Client: The target is cytokinin riboside 5'-monophosphate phosphoribohydrolase from Vagococcus elongatus.

Target sequence: MKRIAVYCGSTVGENPIYGEKALELAEWMTRHQYDLVYGGSKIGLMGILSTRLLTNKREVFGVMPNFLKDKELAQDNLTQLYMVDDMRQRKQKMMDLSDAFLAMPGGLGTLEEIAEAISSSRIGLHRKPSVFFNVDGYYHALESFFDTMTAEGFLDEENRRTVLFSDSLEEIYDFIITYQPPKTGVYDK

Starting minibinder: MSAKEKIIEILEEKIKETGDPNAKLVLELLESMDIEDDLIEVFINSLPQKAKVLKSFLKKQAQ

Backbone model:
Amino acid sequence: MKRIAVYCGSTVGENPIYGEKALELAEWMTRHQYDLVYGGSKIGLMGILSTRLLTNKREVFGVMPNFLKDKELAQDNLTQLYMVDDMRQRKQKMMDLSDAFLAMPGGLGTLEEIAEAISSSRIGLHRKPSVFFNVDGYYHALESFFDTMTAEGFLDEENRRTVLFSDSLEEIYDFIITYQPPKTGVYDK
Amino acid sequence: MSAKEKIIEILEEKIKETGDPNAKLVLELLESMDIEDDLIEVFINSLPQKAKVLKSFLKKQAQ
């Protein structure tokens, strides 16, 4: 059994493609028997994704800080909702529960969360893949910047390969199932 | 009448009466997305920022 942490927005955005792709992702996860770990909210792309996965009888795990409970509106009937003390604990708990990390379109919180998962891999805290689901080119500028980091020597090629940018769920599936983690973190011998 | 059909009708009336561009955006989003009645409440609570004011209106009219 595999669990995917999904980070995504608290609205549907201004382009219907984002919600459509959230539903497509839910059906893809169902077909591959992937379970969800996410922020626990019932609104936005989070709500669309989690509601469909619950309907499809997948397990859905939420992680929510106590101070965001009223603002994010916890989803009903989750397999488990983990209440934590702060955003640091939320990010750590989500990473611990999950086998892979995926960002749907979202804002600063989404970016912060997936960036920490990627950075944690680089320093050897886990050996798990990270994916940006690049819906309608939403992440194109970020992909270009990751390539710039690599070209300018601030991110080595081994660690760049822990991250996939793709709009194809078939490519994402292949990346996850064939994933070869870096030997060890940058600080290990 | 389904919840989705009720919301569509409400939005169409708002657009006819006022020409509200945010109602047009919400209608386009709703009609373009493949969502069913089980996601209508999620959708209403998930409107993009510029259309957020329509949340209360849609909930009130759908009752």

Consultant: All structures and outcomes here are computed predictions, not experimental measurements.

Client: Is the candidate with p.Leu25Asn, p.Leu29Ile and p.Pro48Tyr predicted to be the better binder?

Consultant: No, it is predicted to be worse than the start, which remains the current lead. The changes replace two leucines in the binder's second helix and a loop proline. Neither design docks reliably, so contacts cannot explain the difference.

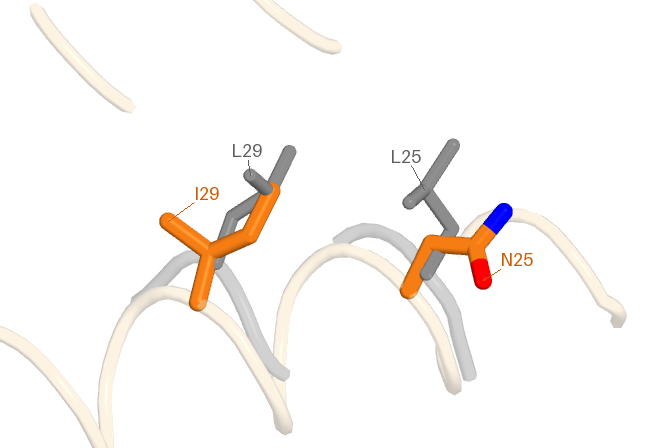
Changes p.Leu29Ile and p.Leu25Asn, with the old binder overlaid on the new pose: old side chains are gray, new ones orange and target residues blue, though none is near enough to appear here. Dashes in these pictures mark polar contacts in a single prediction; some don't hold up in repeat predictions, and the text doesn't count them.

Client: I'm thinking about p.Ile35Val and p.Leu47His. Worth it?

Consultant: Probably not; binding is predicted to fall. Both binder loop positions become less hydrophobic, but without a dependable pose the cause is unclear.

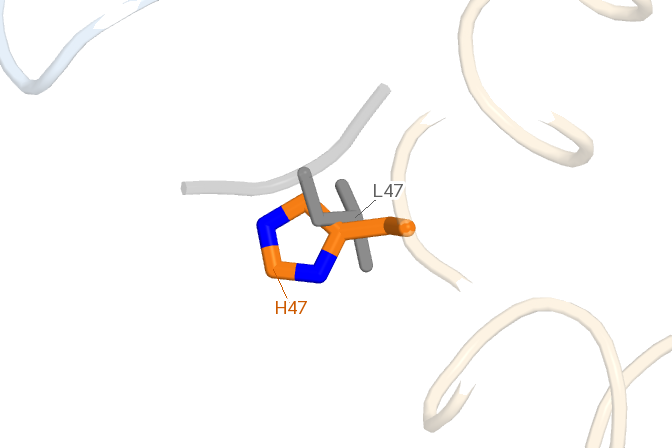
Change p.Leu47His, with no target residue near enough to draw.

Client: Do p.Ile35Val, p.Val42Ala and p.Lys50Gly bring stronger binding than the current lead's?

Consultant: No, predicted binding weakens. These shorten side chains in the binder's loops and, at position 42, its third helix. Again, no trustworthy interface emerges.

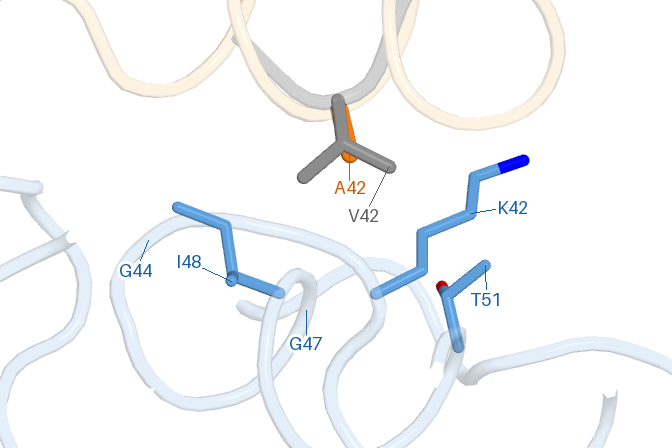
Change p.Val42Ala beside target Lys42, Gly44, Gly47, Ile48 and Thr51.

Client: Does the candidate with p.Met33Glu and p.Ser46Thr bind the target more tightly?

Consultant: No, modelled binding is weaker. The binder gains a loop charge and a branched side chain in its third helix, but its placement stays too uncertain to interpret.

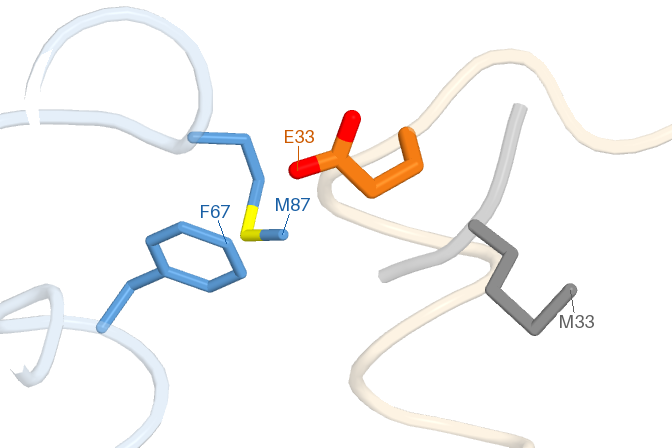
Change p.Met33Glu with target Phe67 and Met87, the old binder overlaid on the new pose.

Client: Can I order p.Leu25Glu with p.Ile35Val without worrying about losing binding?

Consultant: No, binding is expected to drop. An acid in the second helix and a smaller loop residue leave the binder still without a settled position. The start remains the current lead.

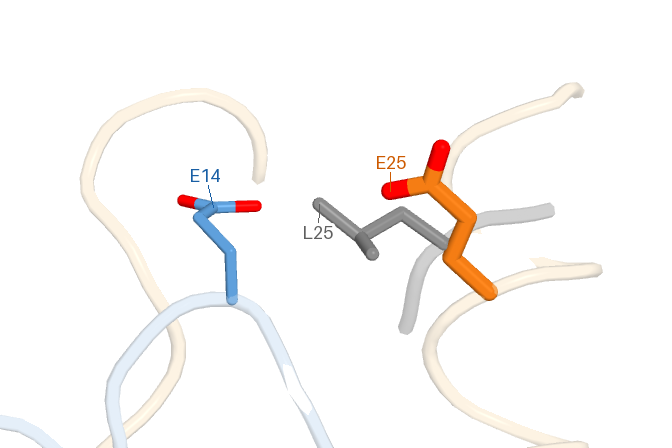
Change p.Leu25Glu near target Glu14.

Client: Is the candidate with p.Leu29Met and p.Glu36Asp predicted to bind better?

Consultant: Yes, it is predicted better and becomes the current lead. The binder now has a defined pose, with Met29 in its second helix resting against target loop residues Val12, Glu14 and Pro16. Unbranched, flexible methionine may fit that surface better than leucine. Binder Asp36, in a loop, makes no consistent contact, so Met29 is the likelier contributor, though the changes come together.

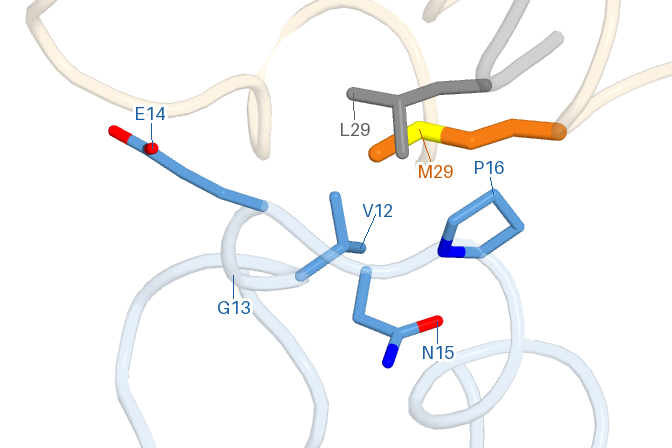
Change p.Leu29Met beside the target stretch from Val12 to Pro16.

Client: How about p.Glu28Met, p.Ser32Met and p.Phe43Tyr? Worth trying?

Consultant: Probably not; binding is predicted to fall sharply. In the current lead, binder Glu28 lies against target Pro16, binder Ser32 grazes target Pro16 and Glu20, and binder Phe43 meets target Val12. The candidate has no reliable pose. Extra bulk at 32 or a hydroxyl at 43 might crowd the fit.

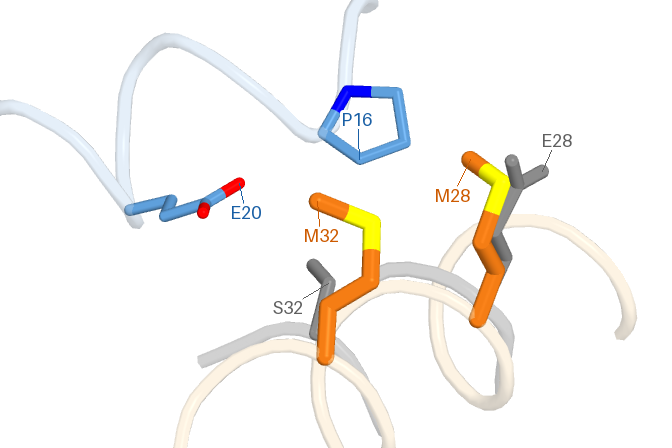
Changes p.Ser32Met and p.Glu28Met near target Pro16 and Glu20, with the candidate overlaid on the earlier pose.

Client: Do p.Leu25Val, p.Glu28Val and p.Leu39Met strengthen binding?

Consultant: No, predicted binding weakens greatly, and docking becomes uncertain. Beforehand, binder Leu25 contacts target Glu14 and shares target Pro16 with binder Glu28, while the third helix's Leu39 sits against target Ile48 and Thr51. Valine is short and a poor helix former, so two may unsettle the second helix, although replacing Leu39 could matter too.

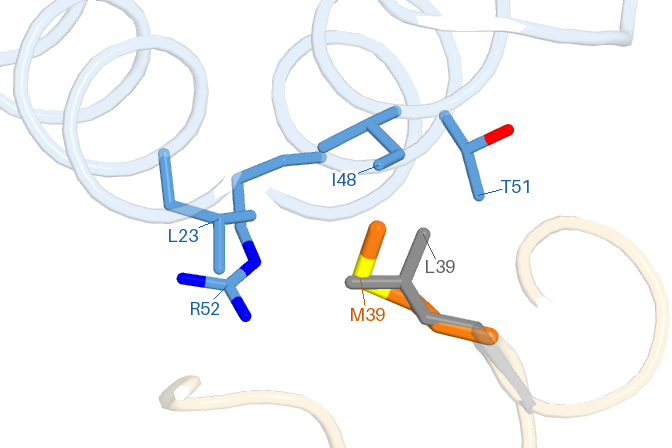
Change p.Leu39Met among target Leu23, Ile48, Thr51 and Arg52.

Client: With p.Leu25Ile, p.Asp36Pro and p.Leu39Asp, does the binder hold the target more tightly?

Consultant: No, computed binding is far weaker, with no dependable pose. Binder Asp39 puts a charge where leucine meets target Ile48 and Thr51, plausibly a costly one to bury. Isoleucine also reshapes a side chain facing target Glu14 and Pro16, and proline restricts the binder's loop, so the blame may be shared.

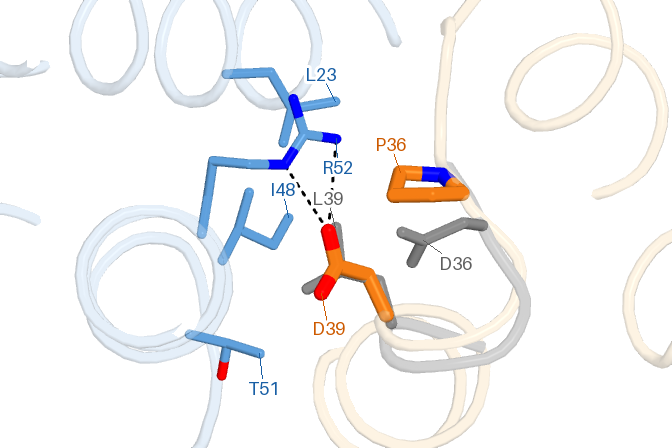
Changes p.Leu39Asp and p.Asp36Pro with target Leu23, Ile48, Thr51 and Arg52.

Client: Can I order p.Glu28Lys and p.Leu54Ile without sacrificing binding?

Consultant: Yes, binding is expected to improve, and both carry forward. Binder Lys28 leans on target Pro16 as the glutamate does, and Ile54 in the fourth helix has no lasting target contact, like the leucine it replaces. Elsewhere, binder Met33 gains contact with target Ile48 and binder Pro48 with target Gly13, while binder Phe43 loosens from target Val12. The benefit may come from this resettling.

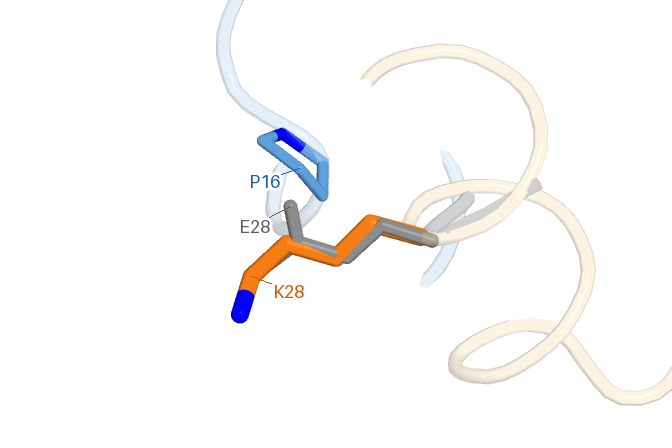
Change p.Glu28Lys beside target Pro16.

Client: Is the candidate with p.Ile35Leu and p.Ala51Gln predicted to beat the current lead?

Consultant: Yes, it is predicted better and takes over. Both are binder loop positions. Gln51 hydrogen-bonds to target Glu14, which alanine's side chain cannot do, making it a plausible contributor. Binder residue 35 still brushes target Leu23, but no longer Arg52. Binder Pro48 also gains target Thr11, while binder Met29 loses its packing against target Val12 and binder Lys50 its salt bridge to target Glu14.

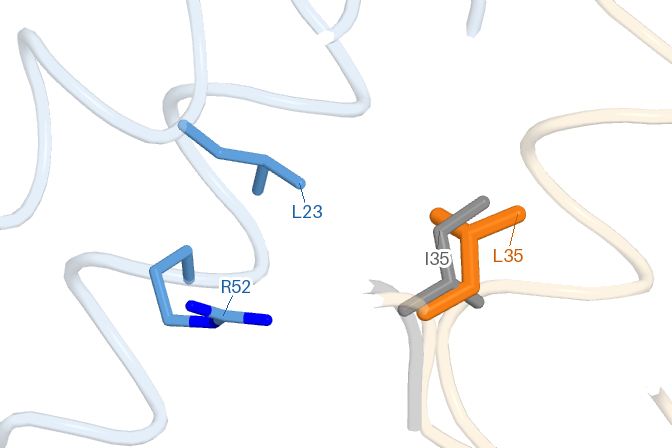
Change p.Ile35Leu near target Leu23 and Arg52.

Client: I'm considering p.Met29Trp and p.Lys50His. Worth it?

Consultant: Probably not; a large loss is predicted, and the pose becomes unreliable. Binder Met29 and Lys50 both lie against target Glu14, with Met29 also covering target Pro16. Rigid rings may fit poorly where those flexible chains sit.

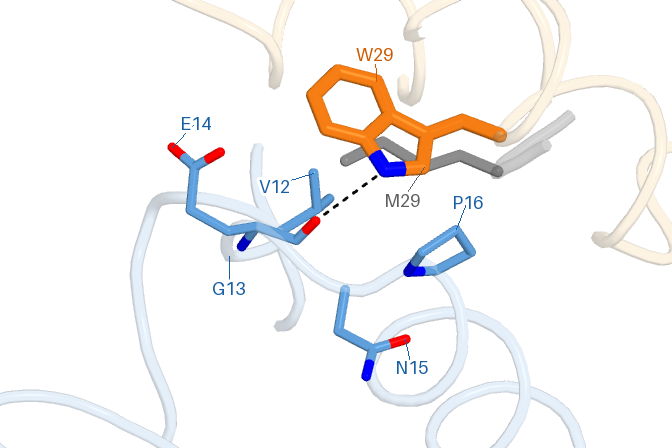
Change p.Met29Trp beside target residues Val12 through Pro16.

Client: Do p.Met29Gly, p.Leu47Trp and p.Lys50Glu produce stronger binding?

Consultant: No, modelled binding weakens severely, with no clear docking. Glycine removes the side chain meeting target Glu14 and Pro16, tryptophan adds bulk where binder Leu47 skims target Thr11 and Val12, and binder Glu50 may repel target Glu14. Any could contribute.

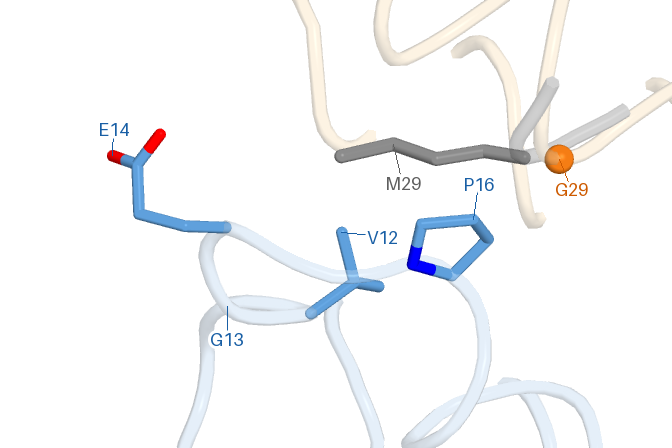
Change p.Met29Gly with target Val12, Gly13, Glu14 and Pro16.

Client: Does the candidate with p.Asp34Glu and p.Phe43Leu bind more tightly than the current lead?

Consultant: No, predicted binding is much weaker. In the current lead, binder loop residue Asp34 hydrogen-bonds through its backbone to target Arg52, and binder Phe43 only lightly meets target Val12 and Ile48. Those contacts do not readily explain why such conservative changes leave no reliable pose.

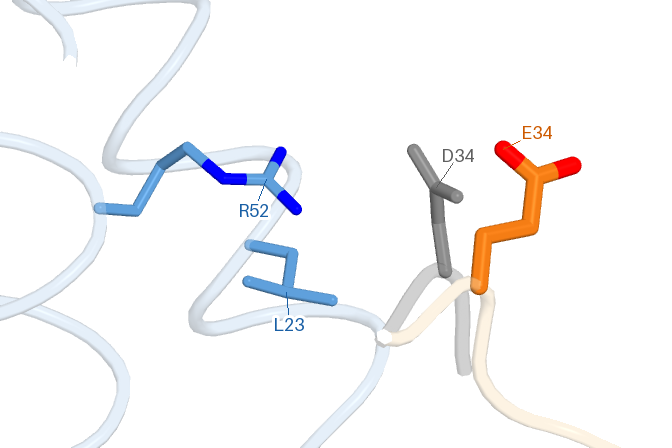
Change p.Asp34Glu near target Leu23 and Arg52.

Client: Can I order p.Leu25Lys, p.Leu30Ile and p.Asp38Ser without risking binding?

Consultant: Yes, binding is predicted to improve, making this the current lead. Binder position 25 trades contact with target Pro16 for a salt bridge to target Glu14. Binder position 30 still makes no regular contact, and binder Ser38 grazes target Thr51 as well as the Thr55 that aspartate reaches. Binder Asp34 also gains a salt bridge to target Arg52. Better charge pairing is a reasonable explanation, though no change is isolated.

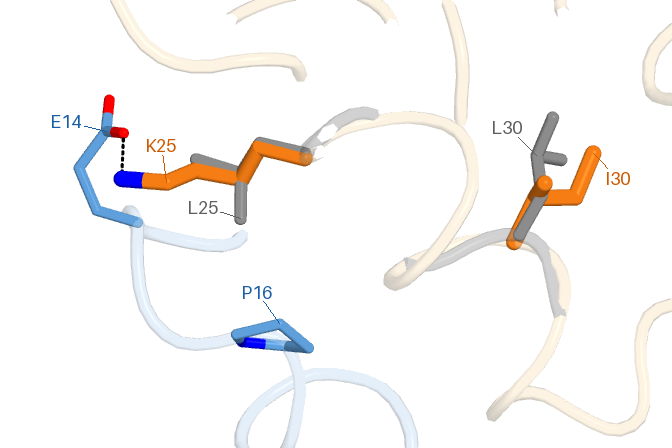
Changes p.Leu25Lys and p.Leu30Ile with target Glu14 and Pro16.

Client: Is the candidate with p.Met29Leu, p.Met33Arg and p.Leu47Trp predicted to be the better binder?

Consultant: No, it is predicted far worse and cannot be placed reliably. Binder Met33 nestles against target Gly19, Leu23 and Ile48, a nonpolar patch that probably suits arginine poorly. Leucine at 29 may also disturb the fit against target Glu14 and Pro16, and tryptophan may crowd target Thr11 and Val12.

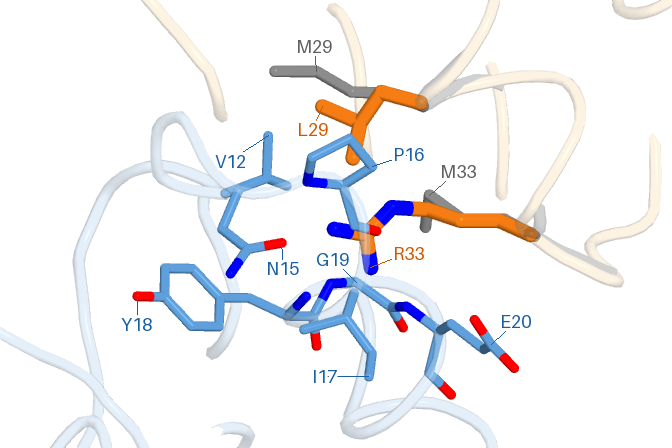
Changes p.Met33Arg and p.Met29Leu near target Val12 and Asn15 through Glu20, with the candidate overlaid on the earlier pose.

Client: What about p.Lys50Tyr and p.Gln51Ile? Worthwhile?

Consultant: Probably not; predicted binding falls steeply and the pose becomes uncertain. Binder Lys50 rests against target Glu14, and binder Gln51 hydrogen-bonds to it. Losing both the positive charge and the amide probably leaves that acid less well partnered.

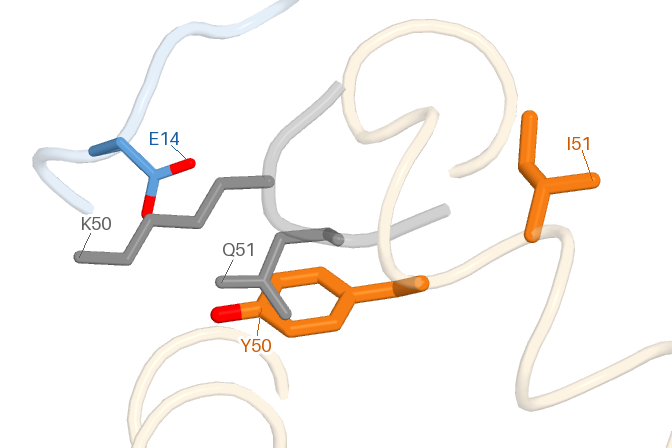
Changes p.Lys50Tyr and p.Gln51Ile near target Glu14, with the candidate overlaid on the earlier pose.

Client: Which design is best overall?

Consultant: The one carrying p.Leu25Lys, p.Glu28Lys, p.Leu29Met, p.Leu30Ile, p.Ile35Leu, p.Glu36Asp, p.Asp38Ser, p.Ala51Gln and p.Leu54Ile. It is predicted to bind far better than the start, with a confidently modelled interface.

Its sequence: MSAKEKIIEILEEKIKETGDPNAKKVLKMIESMDLDDSLIEVFINSLPQKQKVIKSFLKKQAQ

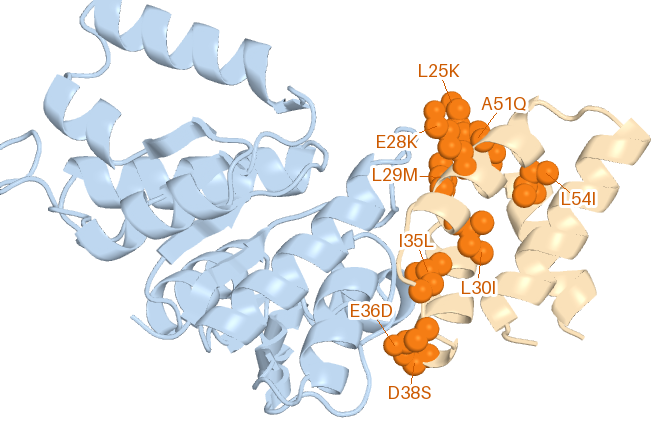
The whole final complex, with the target pale blue, the binder pale orange and side chains that differ from the start as orange spheres.

Client: What does this target want from a binder?

Consultant: Along the target loop from Thr11 to Pro16, the predictions favor close packing, plus positive or hydrogen-bonding partners for Glu14. The binder surrounds that acid with Lys25, Lys50 and Gln51, and lays flexible Met29 across it and target Pro16. Binder Lys28 also meets that proline, and small binder Ser32 hydrogen-bonds to its backbone. Binder Pro48 covers target Thr11, Gly13 and Glu14, while binder Ser46 hydrogen-bonds to the target backbone at Val12 and Gly44.

Against the target's helices, they favor nonpolar side chains: binder Met33, Leu39 and Val42 gather around target Ile48. Nearby, acidic binder Asp34 pairs with target Arg52.

They disfavor charges at binder positions 33 and 39, replacing Met29 or Phe43, extra bulk at 32 or 47, and removing the partners of target Glu14. Each caution is an inference, since every candidate combines several changes.